Side-chain changes in a nanobody against a bacterial ABM domain

The starting design is a 121-residue nanobody, and the model cannot settle on how it sits against its target, a bacterial ABM domain-containing protein. All structures and effects on binding described here are computed predictions, not laboratory measurements.

Target sequence: MVRLAKIVIDSTQLENYKALLKEEIETSVRVEPGVITLYAVSEKNNPAHITILEIYADTSAYKAHLQAPHFIKYKTGTKDMVKSLELAEADPLVPGMKIK

Starting nanobody: ELQLVESGGGLVQAGGSLTVSCAASGFISDIRKMGWSRQAPGKERELVAGIDIEEFLLYADTVKGRFTISRDNAKNTLYLQMNSLKPEDTAMYYCARSKRLIIDLSGSTYWGQGTQVTVSG

Structure prediction before any mutation:
Amino acid sequence: MVRLAKIVIDSTQLENYKALLKEEIETSVRVEPGVITLYAVSEKNNPAHITILEIYADTSAYKAHLQAPHFIKYKTGTKDMVKSLELAEADPLVPGMKIK
Amino acid sequence: ELQLVESGGGLVQAGGSLTVSCAASGFISDIRKMGWSRQAPGKERELVAGIDIEEFLLYADTVKGRFTISRDNAKNTLYLQMNSLKPEDTAMYYCARSKRLIIDLSGSTYWGQGTQVTVSG
């Protein structure tokens, strides 16, 4: 399961958002074998615009991720910081490509 | 125009089960959050369950483990499976759809007329 998330954050809350996102991502990759990557970047000229490449082993891994305490903490803690969220389901162009 | 029609309410004994559904019709260009709220007589409306575009599920503490929200996006239909019903679950149940996070009632802009759930015993 491959997805792109495009997120626009309230600029006044960006540092708090990034702290919550950092904890969510680091914990997820460390403790959830089904979370292959959550690779998050922000635009250099527009730091409140964030893109995350999300890769889960399968749909069951994604459903388990949604129930994880660290994801719930992130989701509920950031709900008033997110101005917009756009999701695009995606296919890998190069099957077997890895982030080293 | 968005129309929300709840159905499946009724009278059920304590300990019983009921499924309510919400059929949506009309153009829905930017609705990504859906949920259920309820209002008992003389009480304020409260959030019961919500689901967002990530399929993240939230439940009120009073219903966790007993209620299950689900949706069928192809049919524009939202479901609430209610198990182990108690008399305190008696309320009018409303479907809500919003451009905002459903778990926050202040963000909901589209409401159905409601379906009555009455739990006896």
């Amino acid at each position: 399961m491959v997805r792109l998330a495009k997120i626009v954050i309230d600029s006044t809350q960006l540092e708090n958002y990034k702290a919550l996102l950092k904890e969510e991502i680091e914990t997820s990759v460390r403790v959830e074998p089904g979370v292959i990557t959550l690779y998050a970047v922000s635009e250099k000229n527009n730091p409140a615009h964030i893109t995350i490449l999300e890769i889960y082993a399968d749909t069951s891994a994604y459903k388990a991720h949604l129930q994880a305490p660290h994801f719930i903490k992130y989701k509920t803690g950031t709900k008033d910081m997110v101005k917009s969220l756009e999701l695009a389901e995606a296919d890998p162009l190069v099957p077997g490509m890895k982030i080293k | 125009e968005l129309q929300l029609v709840e159905s499946g309410g009724g009278l059920v004994q304590a300990g019983g089960s009921l499924t309510v559904s919400c059929a949506a019709s009309g153009f829905i260009s930017d609705i990504r959050k859906m949920g259920w709220s309820r209002q008992a007589p003389g009480k304020e409306r409260e959030l019961v369950a919500g689901i967002d575009i990530e399929e993240f599920l939230l439940y009120a503490d009073t219903v966790k483990g007993r209620f299950t929200i689900s949706r069928d996006n192809a049919k524009n239909t939202l479901y609430l499976q209610m198990n182990s019903l108690k008399p305190e679950d008696t309320a009018m149940y409303y479907c809500a759809r919003s451009k905002r996070l459903i778990i926050d009632l202040s963000g909901s802009t589209y409401w159905g007329q409601g379906t009555q759930v009455t739990v006896s015993g």

Numbering runs sequentially along each chain, without an antibody scheme. Every change is made in the binder, on the best design so far, called the parent.

Trial 1 makes p.Ile53Leu/p.Phe56Ile in CDR2, where the uncertain placement leaves the old residues without known partners. Predicted binding is weaker. The variant is also unplaced, and the effects of shifting a branch and removing a ring cannot be separated.

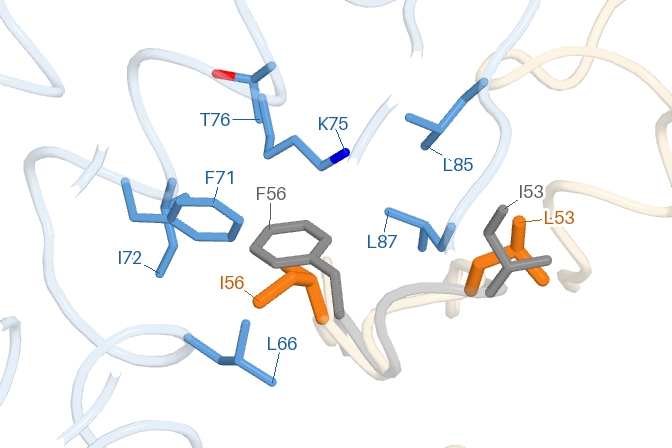
The p.Ile53Leu/p.Phe56Ile changes, with old side chains gray, new ones orange, and target residues including Phe71, Ile72 and Leu85 blue. Each close-up shows one of several predicted models, with close polar atoms joined by dashes; the description keeps to bonds found in a majority of the models.

Trial 2, p.Asp52Ile, trades a CDR2 carboxylate for a branched hydrocarbon. This weakens predicted binding. The charge may be useful, but no reliable contacts show why.

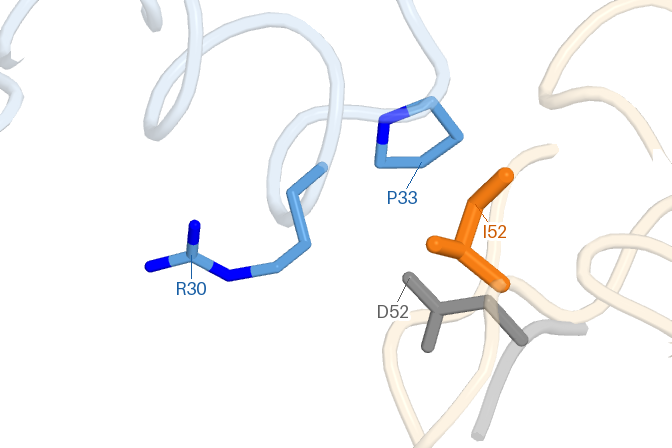
The p.Asp52Ile change with target Arg30 and Pro33, the parent overlaid on the variant's pose.

Trial 3 replaces a nearby acid through p.Glu54Leu. Again predicted binding is weaker. Placement stays uncertain, so a preference for a polar side chain is only an inference.

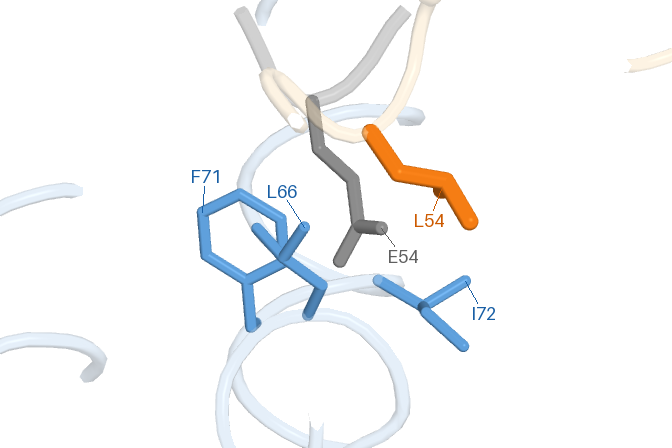
The p.Glu54Leu change with target Leu66, Phe71 and Ile72, the parent overlaid on the variant's pose.

Trial 4, p.Ile53Thr, keeps the branching in a smaller side chain with a hydroxyl. The variant is predicted to bind more weakly, with no dependable interface to explain it.

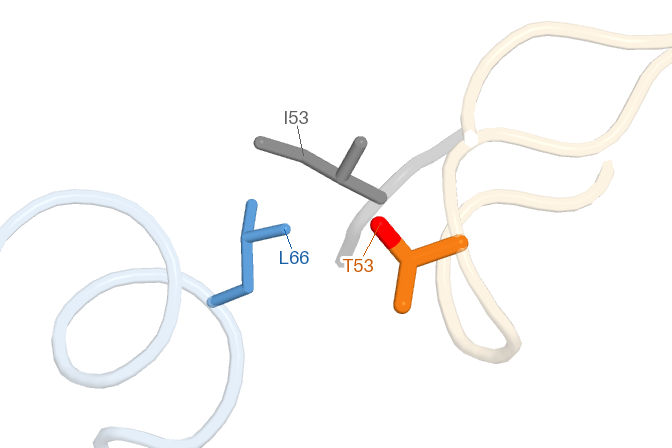
The p.Ile53Thr change with target Leu66, the parent overlaid on the variant's pose.

Trial 5 adds a hydroxyl to an aromatic ring with p.Phe56Tyr. Predicted binding weakens. Contacts remain unknown, but keeping the ring is apparently not enough.

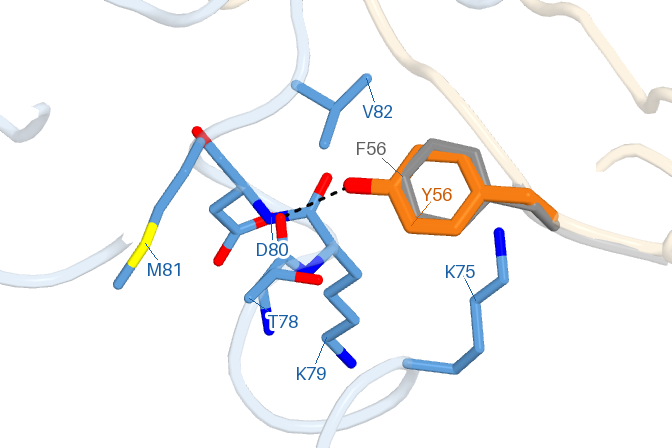
The p.Phe56Tyr change with target Lys75, Lys79 and Val82, the parent overlaid on the variant's pose.

Trial 6, p.Ile103Tyr, puts a large aromatic residue into CDR3. Predicted binding is essentially unchanged, and the parent stays. The pose is still unresolved.

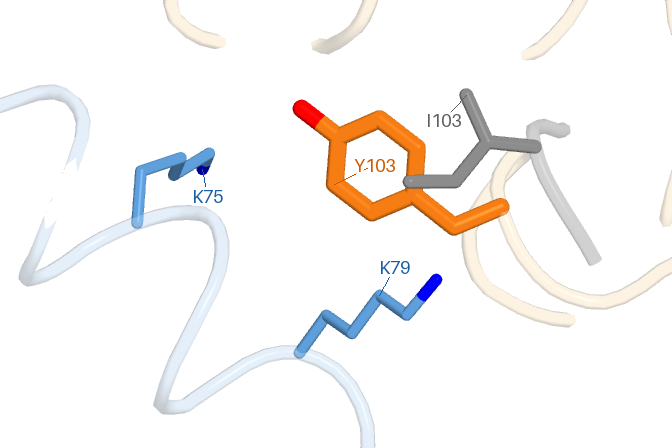
The p.Ile103Tyr change with target Lys75 and Lys79, the parent overlaid on the variant's pose.

Trial 7, p.Phe56Met, exchanges a rigid ring for a flexible hydrophobic chain. The result is weaker predicted binding. No firm contacts emerge, though the replacements tried here suggest that phenylalanine's particular shape matters.

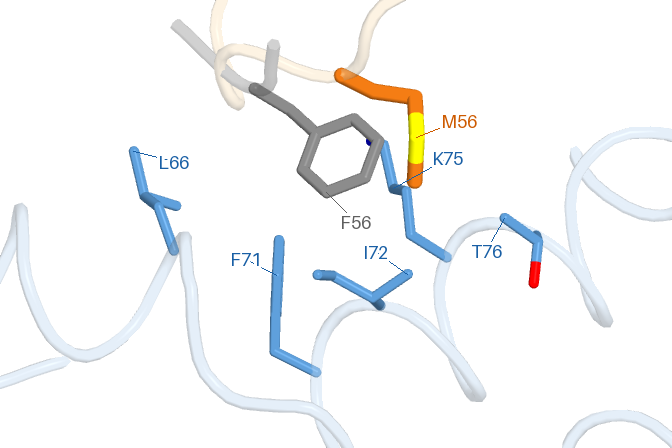
The p.Phe56Met change with target Phe71, Ile72 and Lys75.

Trial 8 enlarges a CDR2 side chain through p.Ile53Tyr. Predicted binding is weaker, and the variant has no clear pose. Smaller and larger residues both fall short, so isoleucine may be about the size this position needs. The starting design remains the parent.

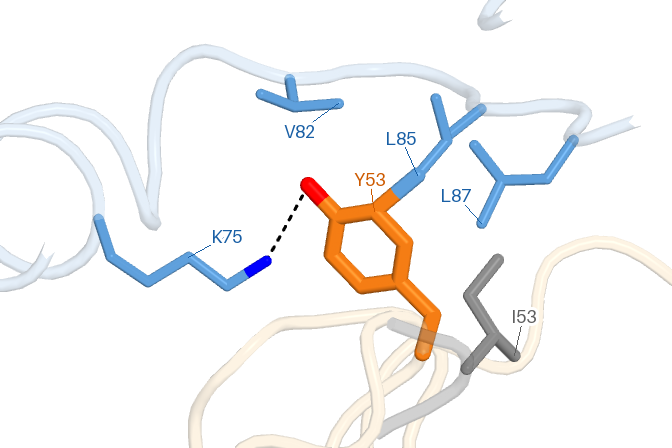
The p.Ile53Tyr change with target Val82, Leu85 and Leu87.

Trial 9, p.Arg32Leu/p.Leu101Gln, removes a positive charge from CDR1 and adds an amide to CDR3, at positions with no established partners. Predicted binding is far stronger, and this variant becomes the parent. The nanobody now sits in a defined place, with its Leu32 against target strand residues Ser84 and Leu85 and its Gln101 against target Lys79. Leucine plausibly suits that strand better than arginine, whose charge is costly to bury in a lysine-rich region. This trial alone cannot assign the gain to either change.

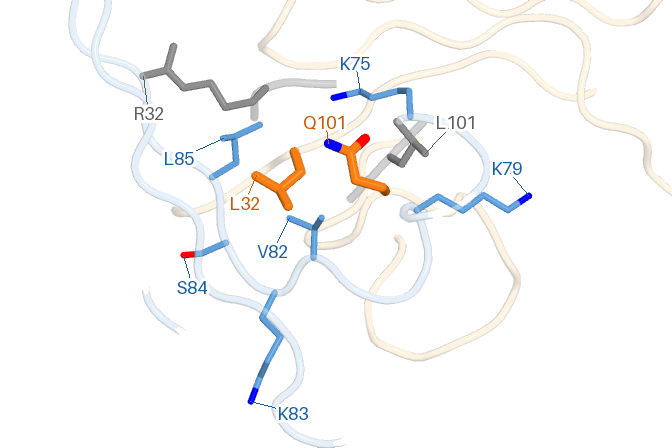
The p.Arg32Leu/p.Leu101Gln changes with target Lys79, Ser84 and Leu85.

Trial 10 makes p.Asp52Gln/p.Gln101Ile. In the parent, Asp52 forms a salt bridge with Lys75 on a target helix, and Gln101 rests on target Lys79. Predicted binding becomes far weaker. The defined pose disappears, possibly because a neutral amide cannot replace the charge pair, although the isoleucine may contribute too.

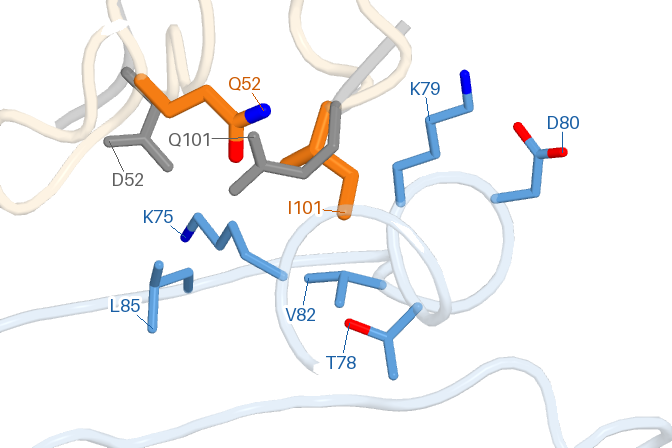
The p.Asp52Gln/p.Gln101Ile changes overlaid on the parent's pose, with target Lys75, Lys79 and Val82.

Trial 11, p.Leu32Val/p.Gln101Asp, shortens both the residue lying on target Ser84 and Leu85 and the one touching target Lys79. Much weaker binding is predicted. The model can no longer place the nanobody reliably. Aspartate might seem a natural partner for lysine, but either shorter side chain may fail to reach its neighbours.

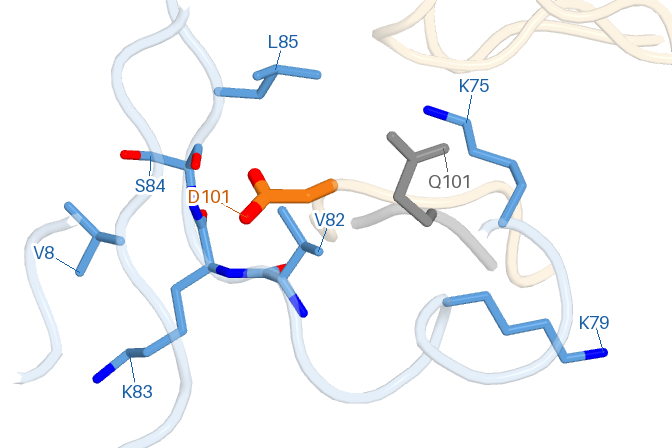
The p.Gln101Asp change overlaid on the parent's pose, with target Lys79, Val82 and Leu85.

Trial 12 makes p.Glu54Gln. Binder Glu54 forms salt bridges with target Arg3 and Lys75, makes a backbone hydrogen bond to target Tyr62, and touches target Leu85 and Leu87. It also lies near the target's own Glu54, a like charge. Predicted binding is weaker with the amide. Gln54 keeps the Tyr62 and Leu85 contacts and hydrogen-bonds to Lys75, but loses the salt bridges and the Leu87 contact. The acid's attraction to the basic residues probably outweighs the nearby repulsion.

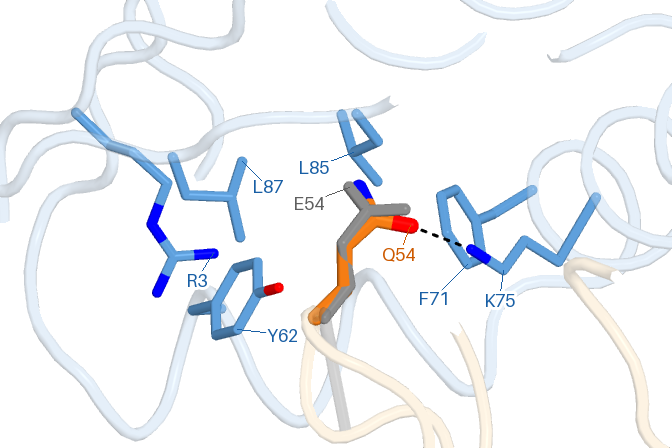
The p.Glu54Gln change with target Arg3, Tyr62 and Lys75.

Trial 13, p.Asp52Arg, reverses the charge of the residue paired with target Lys75. Predicted binding weakens sharply. No trustworthy pose remains, likely because a long, positive side chain now faces a lysine where a short acid attracted it.

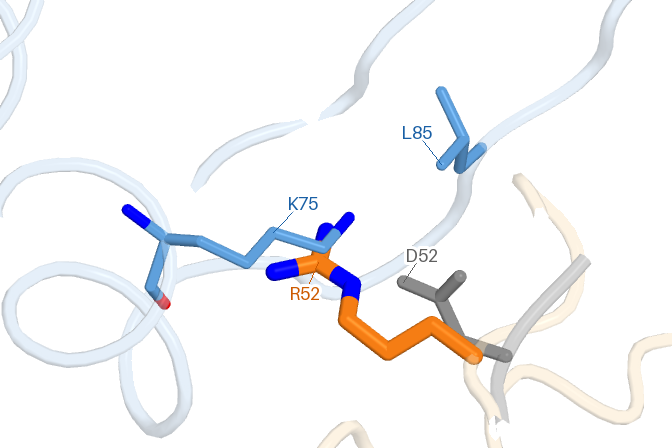
The p.Asp52Arg change overlaid on the parent's pose, with target Lys75 and Leu85.

Trial 14, p.Leu58Glu, alters a CDR2 residue that has no consistent contact with the target. Predicted binding is stronger, and the change is carried forward. Glu58 forms a salt bridge with target Lys79. Meanwhile binder Lys33 comes near that same lysine, and binder Glu54 loses its contact with target Leu87. The new charge pair seems to outweigh both costs.

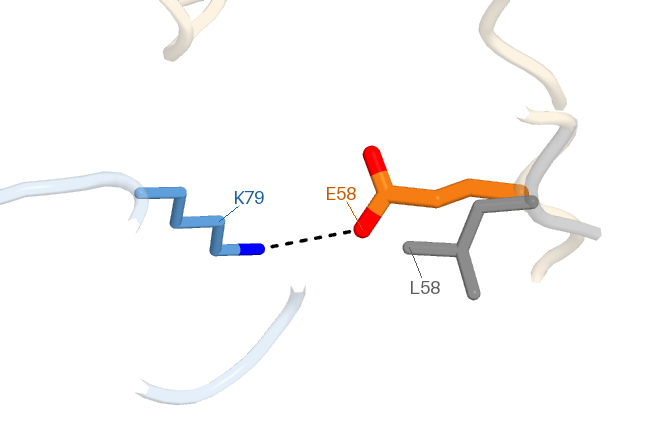
The p.Leu58Glu change with target Lys79.

Trial 15, p.Gln101Leu, restores the starting residue where the parent's glutamine lies against target Lys79 and Val82. Predicted binding strengthens, making this the new parent. Leu101 touches the same residues, and binder Arg100 gains a hydrogen bond to the backbone of target Val82. Leucine probably matches valine and the hydrocarbon stem of lysine better than an amide does. This also suggests that Leu32 drove the gain in trial 9, although that change is never tested alone.

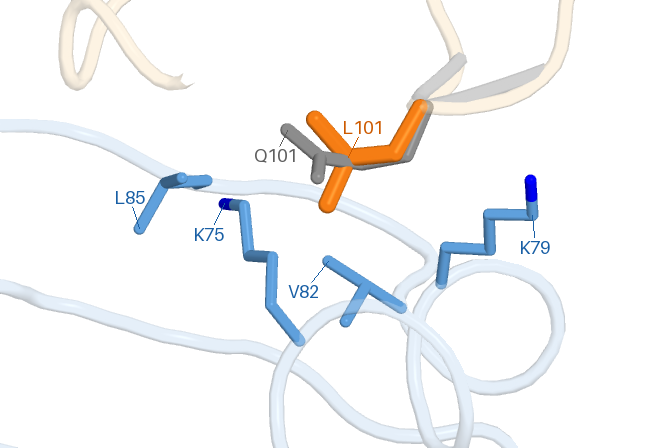
The p.Gln101Leu change with target Lys79 and Val82.

Trial 16 makes p.Asp52Ile/p.Ile102Ser. Binder Asp52 pairs with target Lys75, while binder Ile102 leans on target Lys79 and Asp80. The variant is predicted to bind far more weakly. Its placement becomes uncertain, which could reflect the lost charge, the reduced hydrophobic packing, or both.

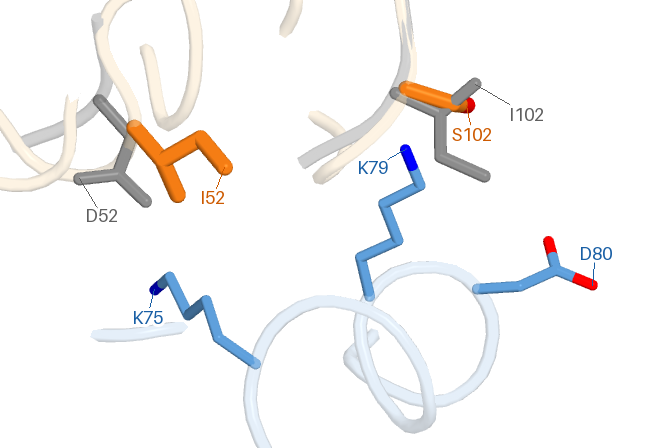
The p.Asp52Ile/p.Ile102Ser changes overlaid on the parent's pose, with target Lys75, Lys79 and Asp80.

The best design overall comes from trial 15 and differs from the start by p.Arg32Leu/p.Leu58Glu. Its predicted binding is far stronger than that of the start, and its interface is modelled with confidence.

Final nanobody: ELQLVESGGGLVQAGGSLTVSCAASGFISDILKMGWSRQAPGKERELVAGIDIEEFLEYADTVKGRFTISRDNAKNTLYLQMNSLKPEDTAMYYCARSKRLIIDLSGSTYWGQGTQVTVSG

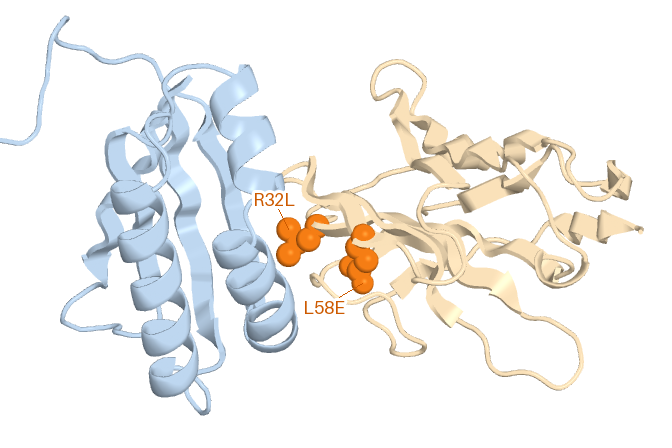
The final complex, with the target pale blue, the binder pale orange, and side chains that differ from the start as orange spheres.

Against this target, the predictions favor an acidic CDR2 facing basic residues. Binder Asp52 pairs with target Lys75, Glu54 with target Arg3 and Lys75, Glu55 with target Lys63, and Glu58 with target Lys79. Support for Glu55 is structural only, since no trial changes it.

They also favor hydrophobic side chains of particular shapes. Binder Leu32 and Ile53 cover the target strand at Ser84, Leu85 and Leu87, while binder Phe56 meets the target helix at Phe71, Ile72 and Lys75. In CDR3, Leu101 and Ile102 lie over target Lys79, Asp80 and Val82, and binder Arg100 hydrogen-bonds to the target backbone there.

The predictions argue against losing the acids at binder positions 52 and 54, especially by making position 52 positive, and against the replacements tried for Ile53 and Phe56. On the less direct evidence of paired changes, they also favor leucine over arginine or valine at position 32, and isoleucine over serine at position 102.